# Substitutions in a nanobody against a protein adenylyltransferase

Target, a protein adenylyltransferase from Euryarchaeota: MVDPKKNEEIGTYLHKLHEMLPDLKKRYPVSYMGIFGSVVRGEQTSSSDLDILVEFNGTITLLGYARLEEELSQAFGVRVDLVSKNALKPRIGRHILAEVVEA

Starting nanobody (VHH), numbered sequentially like the target: EVQLVESGGGVVQPGGSLRLSCAASGFMSQFSKLYWYRQAAGIERELIASIDKYEAELYVDSVKGRFTISRDNSENTMYLQMNSLRAEDTGLYYCTARKKGRILPPPGGGDYWGQGTLVTVSS

In silico complex, binder last:
Amino acid sequence: MVDPKKNEEIGTYLHKLHEMLPDLKKRYPVSYMGIFGSVVRGEQTSSSDLDILVEFNGTITLLGYARLEEELSQAFGVRVDLVSKNALKPRIGRHILAEVVEA
Amino acid sequence: EVQLVESGGGVVQPGGSLRLSCAASGFMSQFSKLYWYRQAAGIERELIASIDKYEAELYVDSVKGRFTISRDNSENTMYLQMNSLRAEDTGLYYCTARKKGRILPPPGGGDYWGQGTLVTVSS
């Protein structure tokens, strides 16, 4: 049986990310964000990251990328692993896209 | 309790190559993201490359196409292959790592840092 707290977590995370997206798009060249990984599959533990897939429609510096990741971590109160769609190899990218839930 | 140890630095001519290693004392799979920083004399550390647990690689423009970051969880080691080295690549190179699932880290890079390995590119 899936832990009710885990079901509530993904819904809460998706809602919060959706609410943040308009402001993030003003400050970063973000075109897309979604949640994937253990949280989407209901397999997260207390040691799990929150995996967020991002796609950019413009140039971002590595420092800017790191700042965005840290900002998200602070906002969610958990360690966010920000994964760039543009940087993924095709096979791994297809696996992630098959499970990602768009904010 | 986690130790990171860099190695592979040295003196090389412009256009040359070096491969840096970052060995972890624990399981590499515990880290969600690994990074290389460098520091030239008299300036702040610069984040130059990162690799995540999905092997997505990110680079600053100044090293893109010349440097390659990689990780090998079975050897508990991260690498930085540096090709086409330039004088401006001279500096102390640090590896750093972010642990999975930790409550918010302190500001400034990863949770664990190595001591650095010196790369000198001289003509």

All structures and effects described here are computed predictions, not measurements, and real binding may differ.

## P106R

Predicted affinity for the target after P106R is essentially unchanged. Neither proline nor arginine at this CDR3 position holds a lasting contact, and the neighbouring Pro105 stops resting against target Arg79 at no apparent cost. The starting sequence remains the working design.

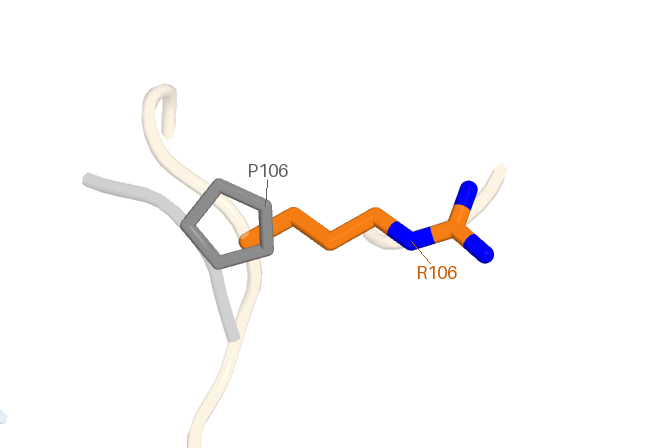
P106R, with the old side chain in gray and the new in orange; target residues, blue in other close-ups, are too distant to be drawn. Throughout, dashed lines are the polar contacts of just the one model drawn; only those that persist from model to model count as bonds in the text.

## D52R and P106R

For the D52R and P106R variant, the modelled strength of binding stays about the same. CDR2 Asp52 no longer sits beside the like charge of target Asp81, and the loop gains hydrogen bonds to target Tyr65 and Lys89. However, binder Lys53 loses its salt bridges to target Asp49 and Asp51, so gains and losses may cancel. Neither substitution is kept.

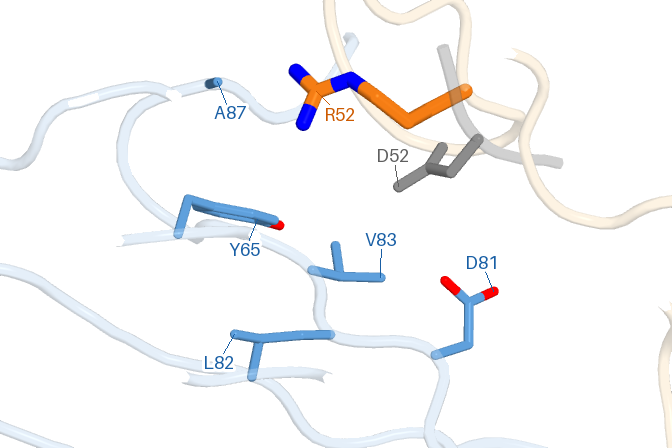
D52R with target Tyr65, Asp81, Leu82, Val83 and Ala87.

## E57Y and L58V

Expected affinity after E57Y and L58V stands far below that of the working design. In the original CDR2, Glu57 pairs with target Lys89, and Leu58 lies against target Leu62 and Tyr65. The variant cannot be placed reliably on the target. Losing the charge, shortening the hydrophobic side chain or both could be responsible, and the pair is dropped.

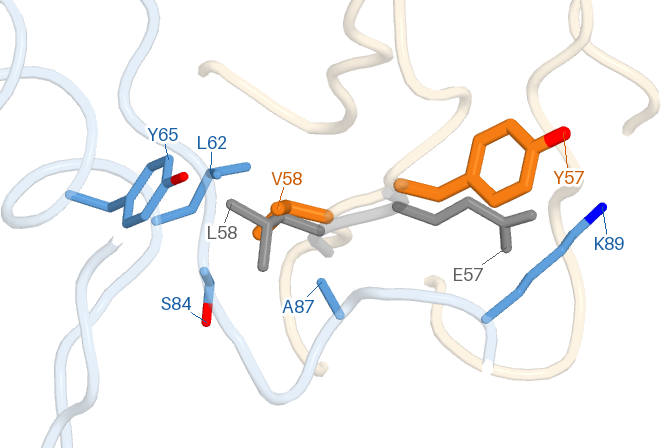
E57Y and L58V near target Leu62, Tyr65 and Lys89.

## L58F and L104I

Computed affinity after L58F and L104I is reduced, and both leucines stay. Binder Leu58 meets target Leu62 and Tyr65, while CDR3 Leu104 meets target Ser73 and Gln74. The variant's binding geometry is uncertain. Both replacements are hydrophobic, which suggests a problem of shape at one site or both.

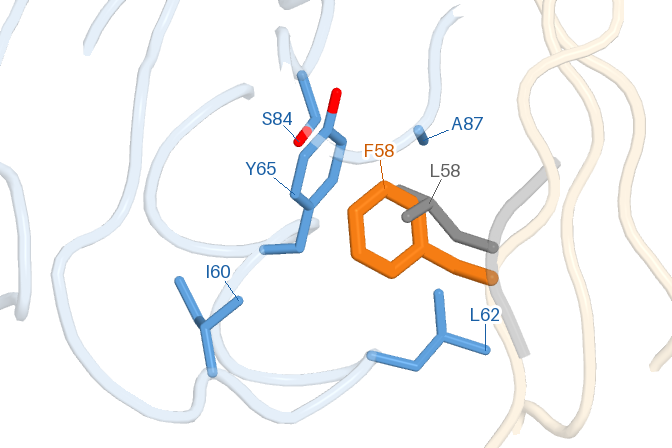
L58F among target Ile60, Leu62 and Tyr65.

## S32N and D52N

For the S32N and D52N variant, predicted binding holds roughly steady. CDR1 Asn32 forms a hydrogen bond to target Asp49, which serine only grazes, and Asn52 removes a negative charge beside target Asp81. Binder Lys33 meanwhile loses its hydrogen bond to the backbone of target Leu82, perhaps offsetting these gains. Neither is adopted.

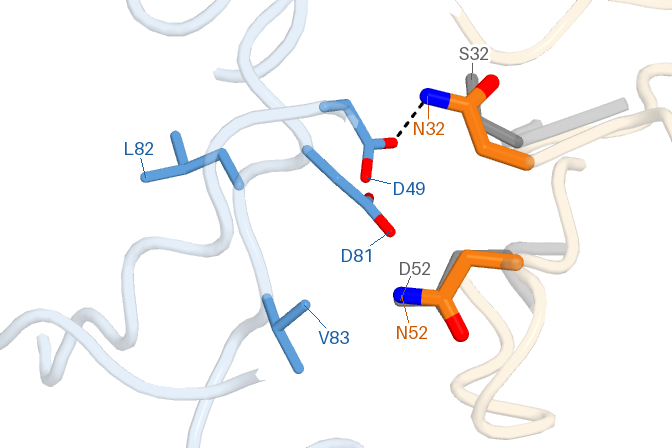
S32N and D52N with target Asp49, Asp81, Leu82 and Val83.

## K53R and R102G

Modelled affinity after K53R and R102G stands above that of the working design, and both are carried forward. CDR2 Arg53 keeps lysine's salt bridges to target Asp51 and Asp81 but not Asp49, and binder Tyr54 loses contact with target Asp51. CDR3 position 102 is peripheral before and after. The contacts do not explain the gain, though arginine's broad charged group may suit the aspartates, or removing Arg102 may ease repulsion from target Arg79.

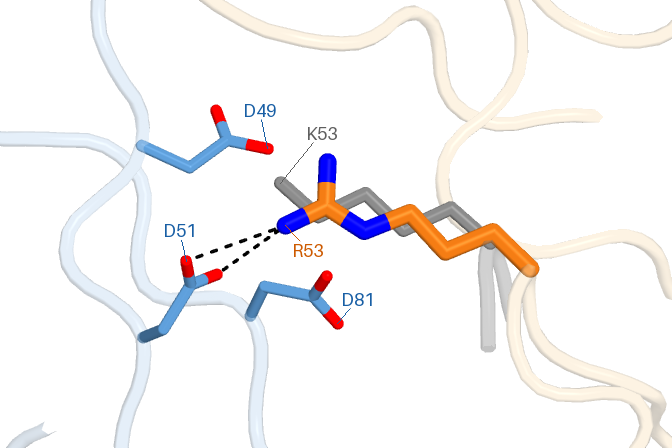
K53R facing target Asp49, Asp51 and Asp81.

## Y54N and G102E

Predicted affinity after Y54N and G102E is sharply reduced, with no dependable bound arrangement, and both are discarded. CDR2 Tyr54 covers a hydrophobic patch formed by target Phe36, Val83, Leu88, Ile92 and Ile96, which a small polar asparagine would probably fill poorly. Binder Gly102 only skims target Ser47 and Arg79, but glutamate there may also contribute.

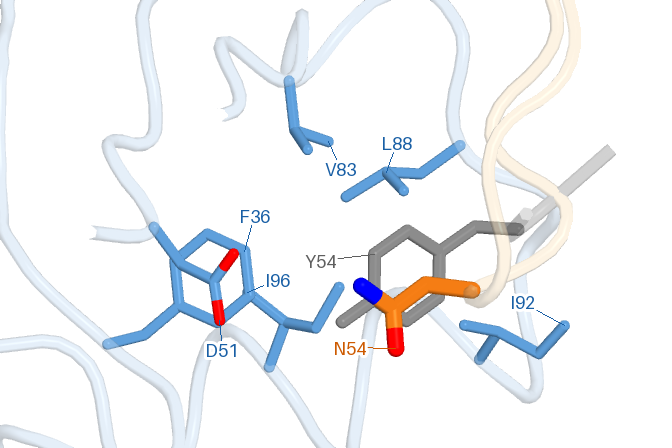
Y54N with target Phe36, Val83, Leu88, Ile92 and Ile96.

## K33N and Y59F

For the K33N and Y59F variant, the expected strength of binding shrinks greatly, and its placement is uncertain. CDR1 Lys33 forms a salt bridge with target Glu69 and a hydrogen bond to the backbone of target Leu82, whereas CDR2 Tyr59 merely brushes target Leu62. Losing lysine's charge and reach is the likelier cause, although it is not tested alone. Neither is kept.

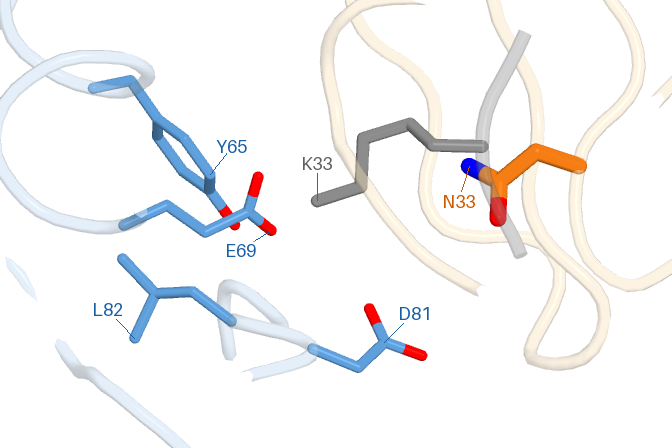
K33N beside target Tyr65, Glu69, Asp81 and Leu82.

## I103P and P107R

Computed affinity after I103P and P107R exceeds that of the working design, which takes on both CDR3 substitutions. Pro103 keeps isoleucine's backbone hydrogen bond to target Arg79. Position 107 goes from a glancing contact with target Glu70 to no persistent partner. No new contact accounts for the improvement; proline may help hold the loop in its bound shape.

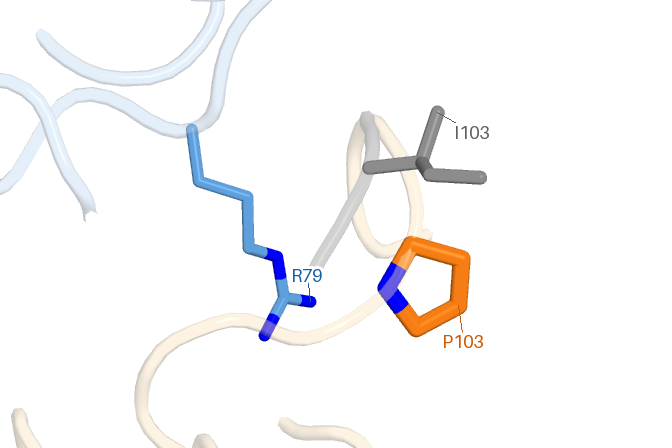
I103P next to target Arg79.

## E55G and L104I

Modelled affinity after E55G and L104I is about the same, and neither is retained. Glycine removes the salt bridge from CDR2 Glu55 to target Lys89. Binder Ile104 still lies on target Gly77 and Val78 but trades Arg79 for Ser73. Either these changes matter little or they compensate for each other.

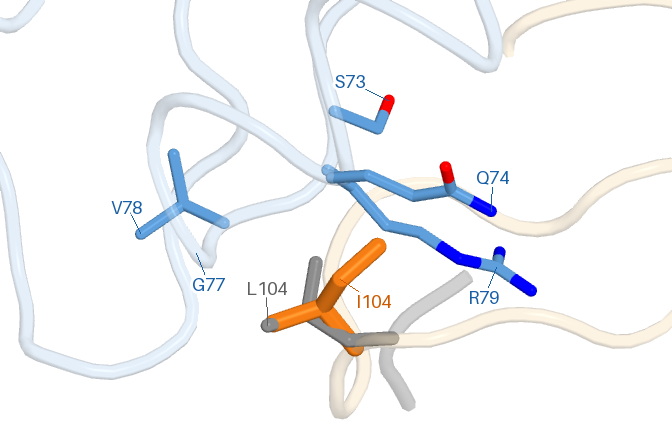
L104I against target Ser73, Gly77, Val78 and Arg79.

## Y35R

For the Y35R variant, the predicted strength of binding persists at about the same level. Arginine turns a marginal CDR1 contact with target Glu69 into a salt bridge. Elsewhere, binder Asp111 loses its salt bridge to target Arg79 and binder Tyr54 leaves target Leu88, possibly cancelling the benefit. Tyr35 stays.

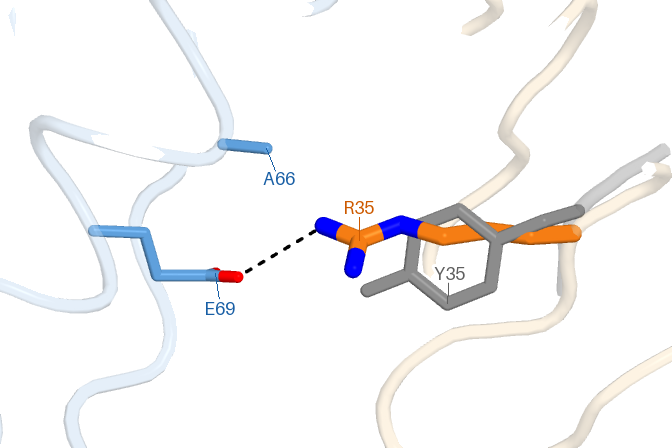
Y35R near target Ala66 and Glu69.

## R98P and G102R

Expected affinity after R98P and G102R falls far below that of the working design, and both are dropped. CDR3 Arg98 makes a salt bridge with target Glu69 and a hydrogen bond to the backbone of target Val80. Proline keeps only the packing against target Arg79, and binder Arg102 hardly engages the target. Binder Leu104 also leaves target Gly77 and Val78, suggesting a wider disturbance of the loop.

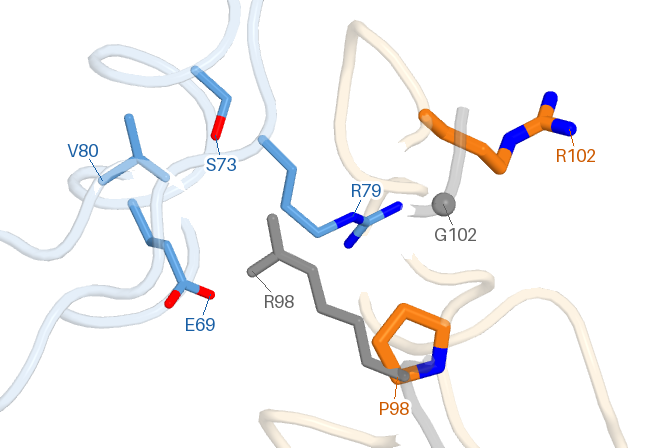
R98P and G102R with target Glu69, Ser73, Arg79 and Val80.

## K99D and P106D

Computed affinity after K99D and P106D is reduced, so neither is adopted. In CDR3, Asp99 preserves the backbone hydrogen bond to target Arg79, but Asp106 loses the packing that Pro106 now makes on that residue. Neither aspartate forms a salt bridge with it, so the loop may be giving up packing for unpaired charge.

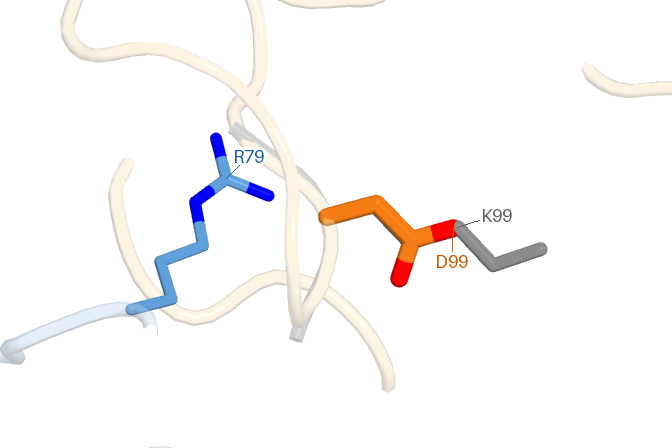
K99D beside target Arg79.

## A56H

For the A56H variant, the predicted strength of binding grows greatly, and His56 joins the working design. This CDR2 position rests on target Ala87 before and after, while binder Tyr54 loses contact with target Phe36. The gain belongs to this substitution alone, yet the contacts do not explain it. The larger ring may cover the surface around target Ala87 more fully than a methyl group.

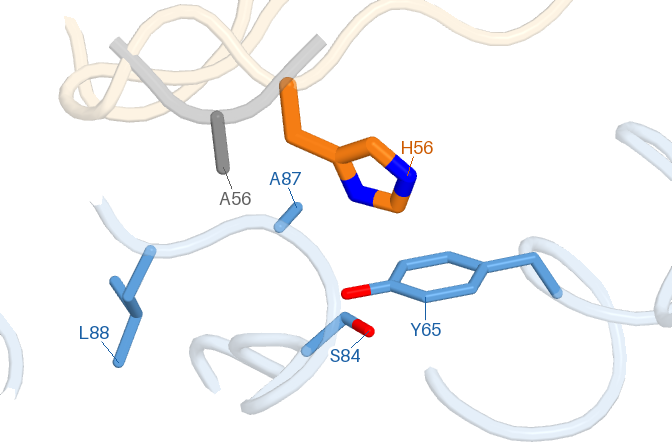
A56H among target Tyr65, Ser84, Ala87 and Leu88.

## R98T and R107G

Modelled affinity after R98T and R107G stands below that of the working design, and both arginines stay. Binder Thr98 leans on target Arg79 but, like proline, lacks the polar links to target Glu69 and Val80. Binder position 107 only grazes target Glu70 either way, making the loss of Arg98 the likelier cause.

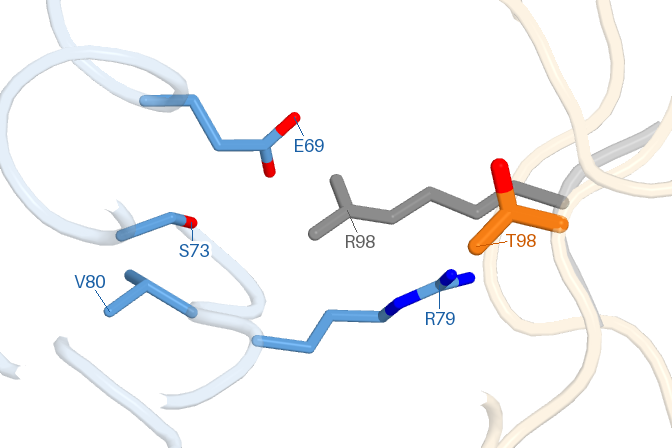
R98T with target Glu69, Ser73, Arg79 and Val80.

## D111Q

Expected affinity after D111Q is reduced. CDR3 Asp111 forms a salt bridge with target Arg79, whereas neutral glutamine makes only faint contact. With no other contact changing, the charge pair appears to be useful, and Asp111 stays.

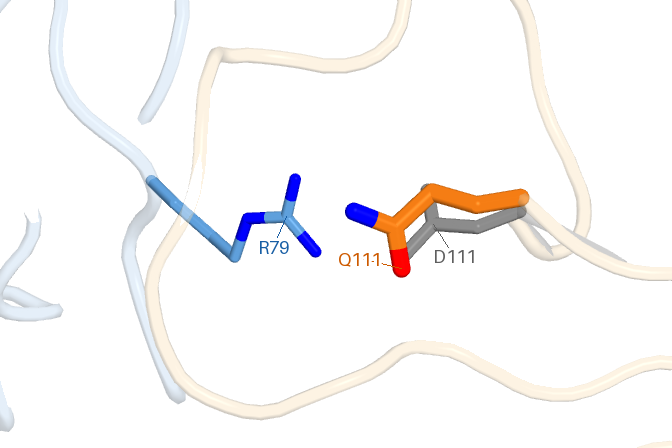
D111Q near target Arg79.

## K33R and H56R

For the K33R and H56R variant, computed binding weakens sharply, and both are discarded. Binder Arg33 reproduces lysine's links to target Glu69, Asp81 and Leu82. Binder Arg56 remains on target Ala87 and adds packing and a hydrogen bond to target Ser84. These contacts offer no explanation, though either arginine might be too bulky for its site.

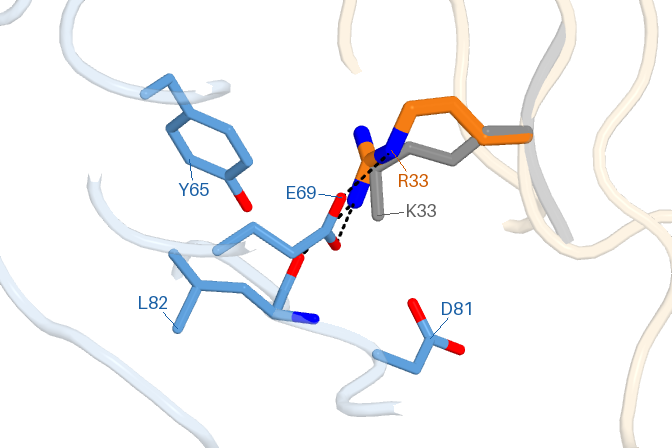
K33R with target Tyr65, Glu69, Asp81 and Leu82.

## P105N and R107G

Predicted affinity after P105N and R107G stands about level with that of the working design, and neither is kept. Both CDR3 positions are peripheral: Asn105 brushes target Arg79, as proline does, and also Glu70, while Gly107 gives up arginine's light contact with target Glu70. Tolerance of R107G here supports the inference that R98T causes the earlier decline.

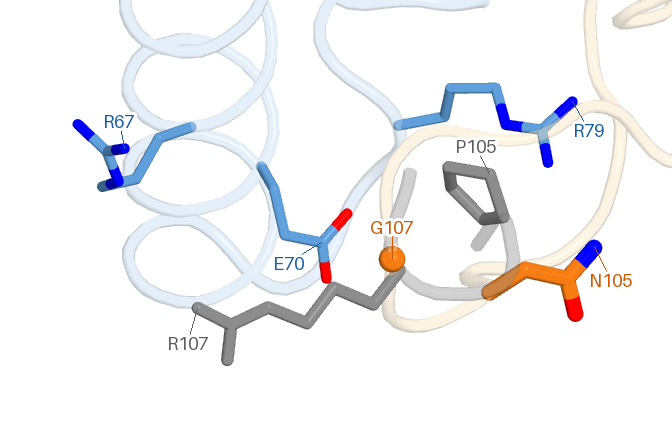
P105N and R107G near target Arg67, Glu70 and Arg79.

## S32Y and L58W

Modelled affinity after S32Y and L58W is greatly reduced, and both are dropped. Binder Tyr32 presses against target Asp49 and Asp81, which serine scarcely reaches, and binder Trp58 extends beyond target Leu62 and Tyr65 to Ile60. Added contact does not itself explain a loss. Tyrosine may shield the acids from water, or tryptophan may crowd the helix.

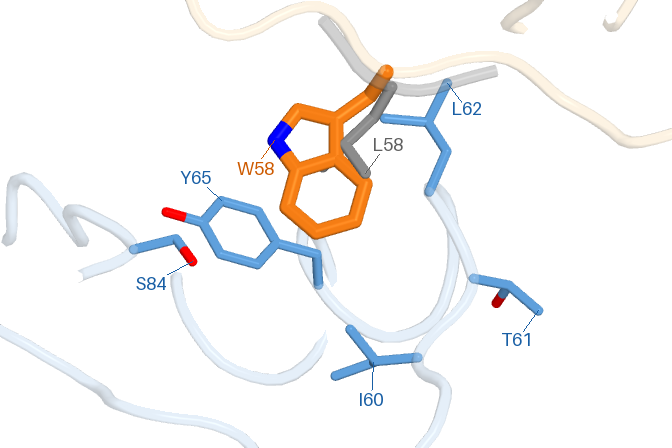
L58W against target Ile60, Leu62 and Tyr65.

## Final design

The best design carries K53R, A56H, R102G, I103P and P107R. It is predicted to bind far better than the starting nanobody, with a confidently modelled interface.

Final sequence: EVQLVESGGGVVQPGGSLRLSCAASGFMSQFSKLYWYRQAAGIERELIASIDRYEHELYVDSVKGRFTISRDNSENTMYLQMNSLRAEDTGLYYCTARKKGGPLPPRGGGDYWGQGTLVTVSS

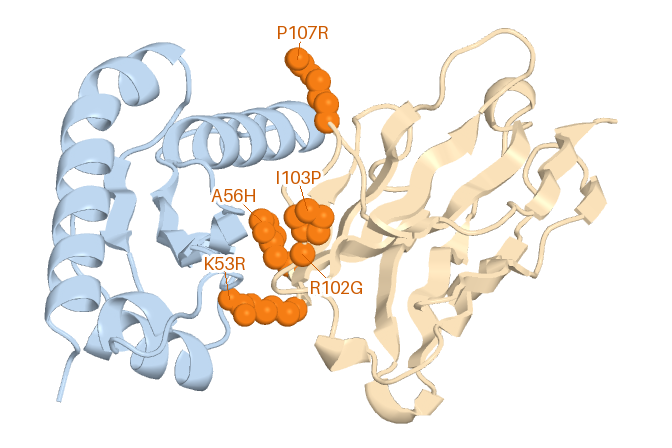
The final complex, with the target in pale blue, the binder in pale orange and the side chains that differ from the start as orange spheres.

## What this target wants from a binder

The predictions favor long positive side chains facing the target's acids: binder Lys33 at target Glu69 and Asp81, Arg53 at target Asp51 and Asp81, and Arg98 at target Glu69. Lys33 and Arg98 also hydrogen-bond to the target backbone. Target Arg79 is met by an acid at binder position 111 and by the CDR3 backbone, with Leu104 packing alongside.

For packing, they favor aromatic Tyr54 on target Val83, Leu88, Ile92 and Ile96, and histidine at binder position 56 on target Ala87, the clearest individual gain. Binder Leu58 and framework Leu47 and Val60 supply aliphatic side chains around target Leu62. Arg53, Gly102, Pro103 and Arg107 arrive in pairs, so their separate contributions are unknown.

The predictions argue against removing the charge at binder positions 98 and 111. Every design replacing Lys33, Tyr54 or Leu58 also fares worse, though always alongside a second substitution. Extra bulk or an extra salt bridge is no assurance of stronger predicted binding, so the favored course is to preserve the existing charge pairs and hydrophobic fit.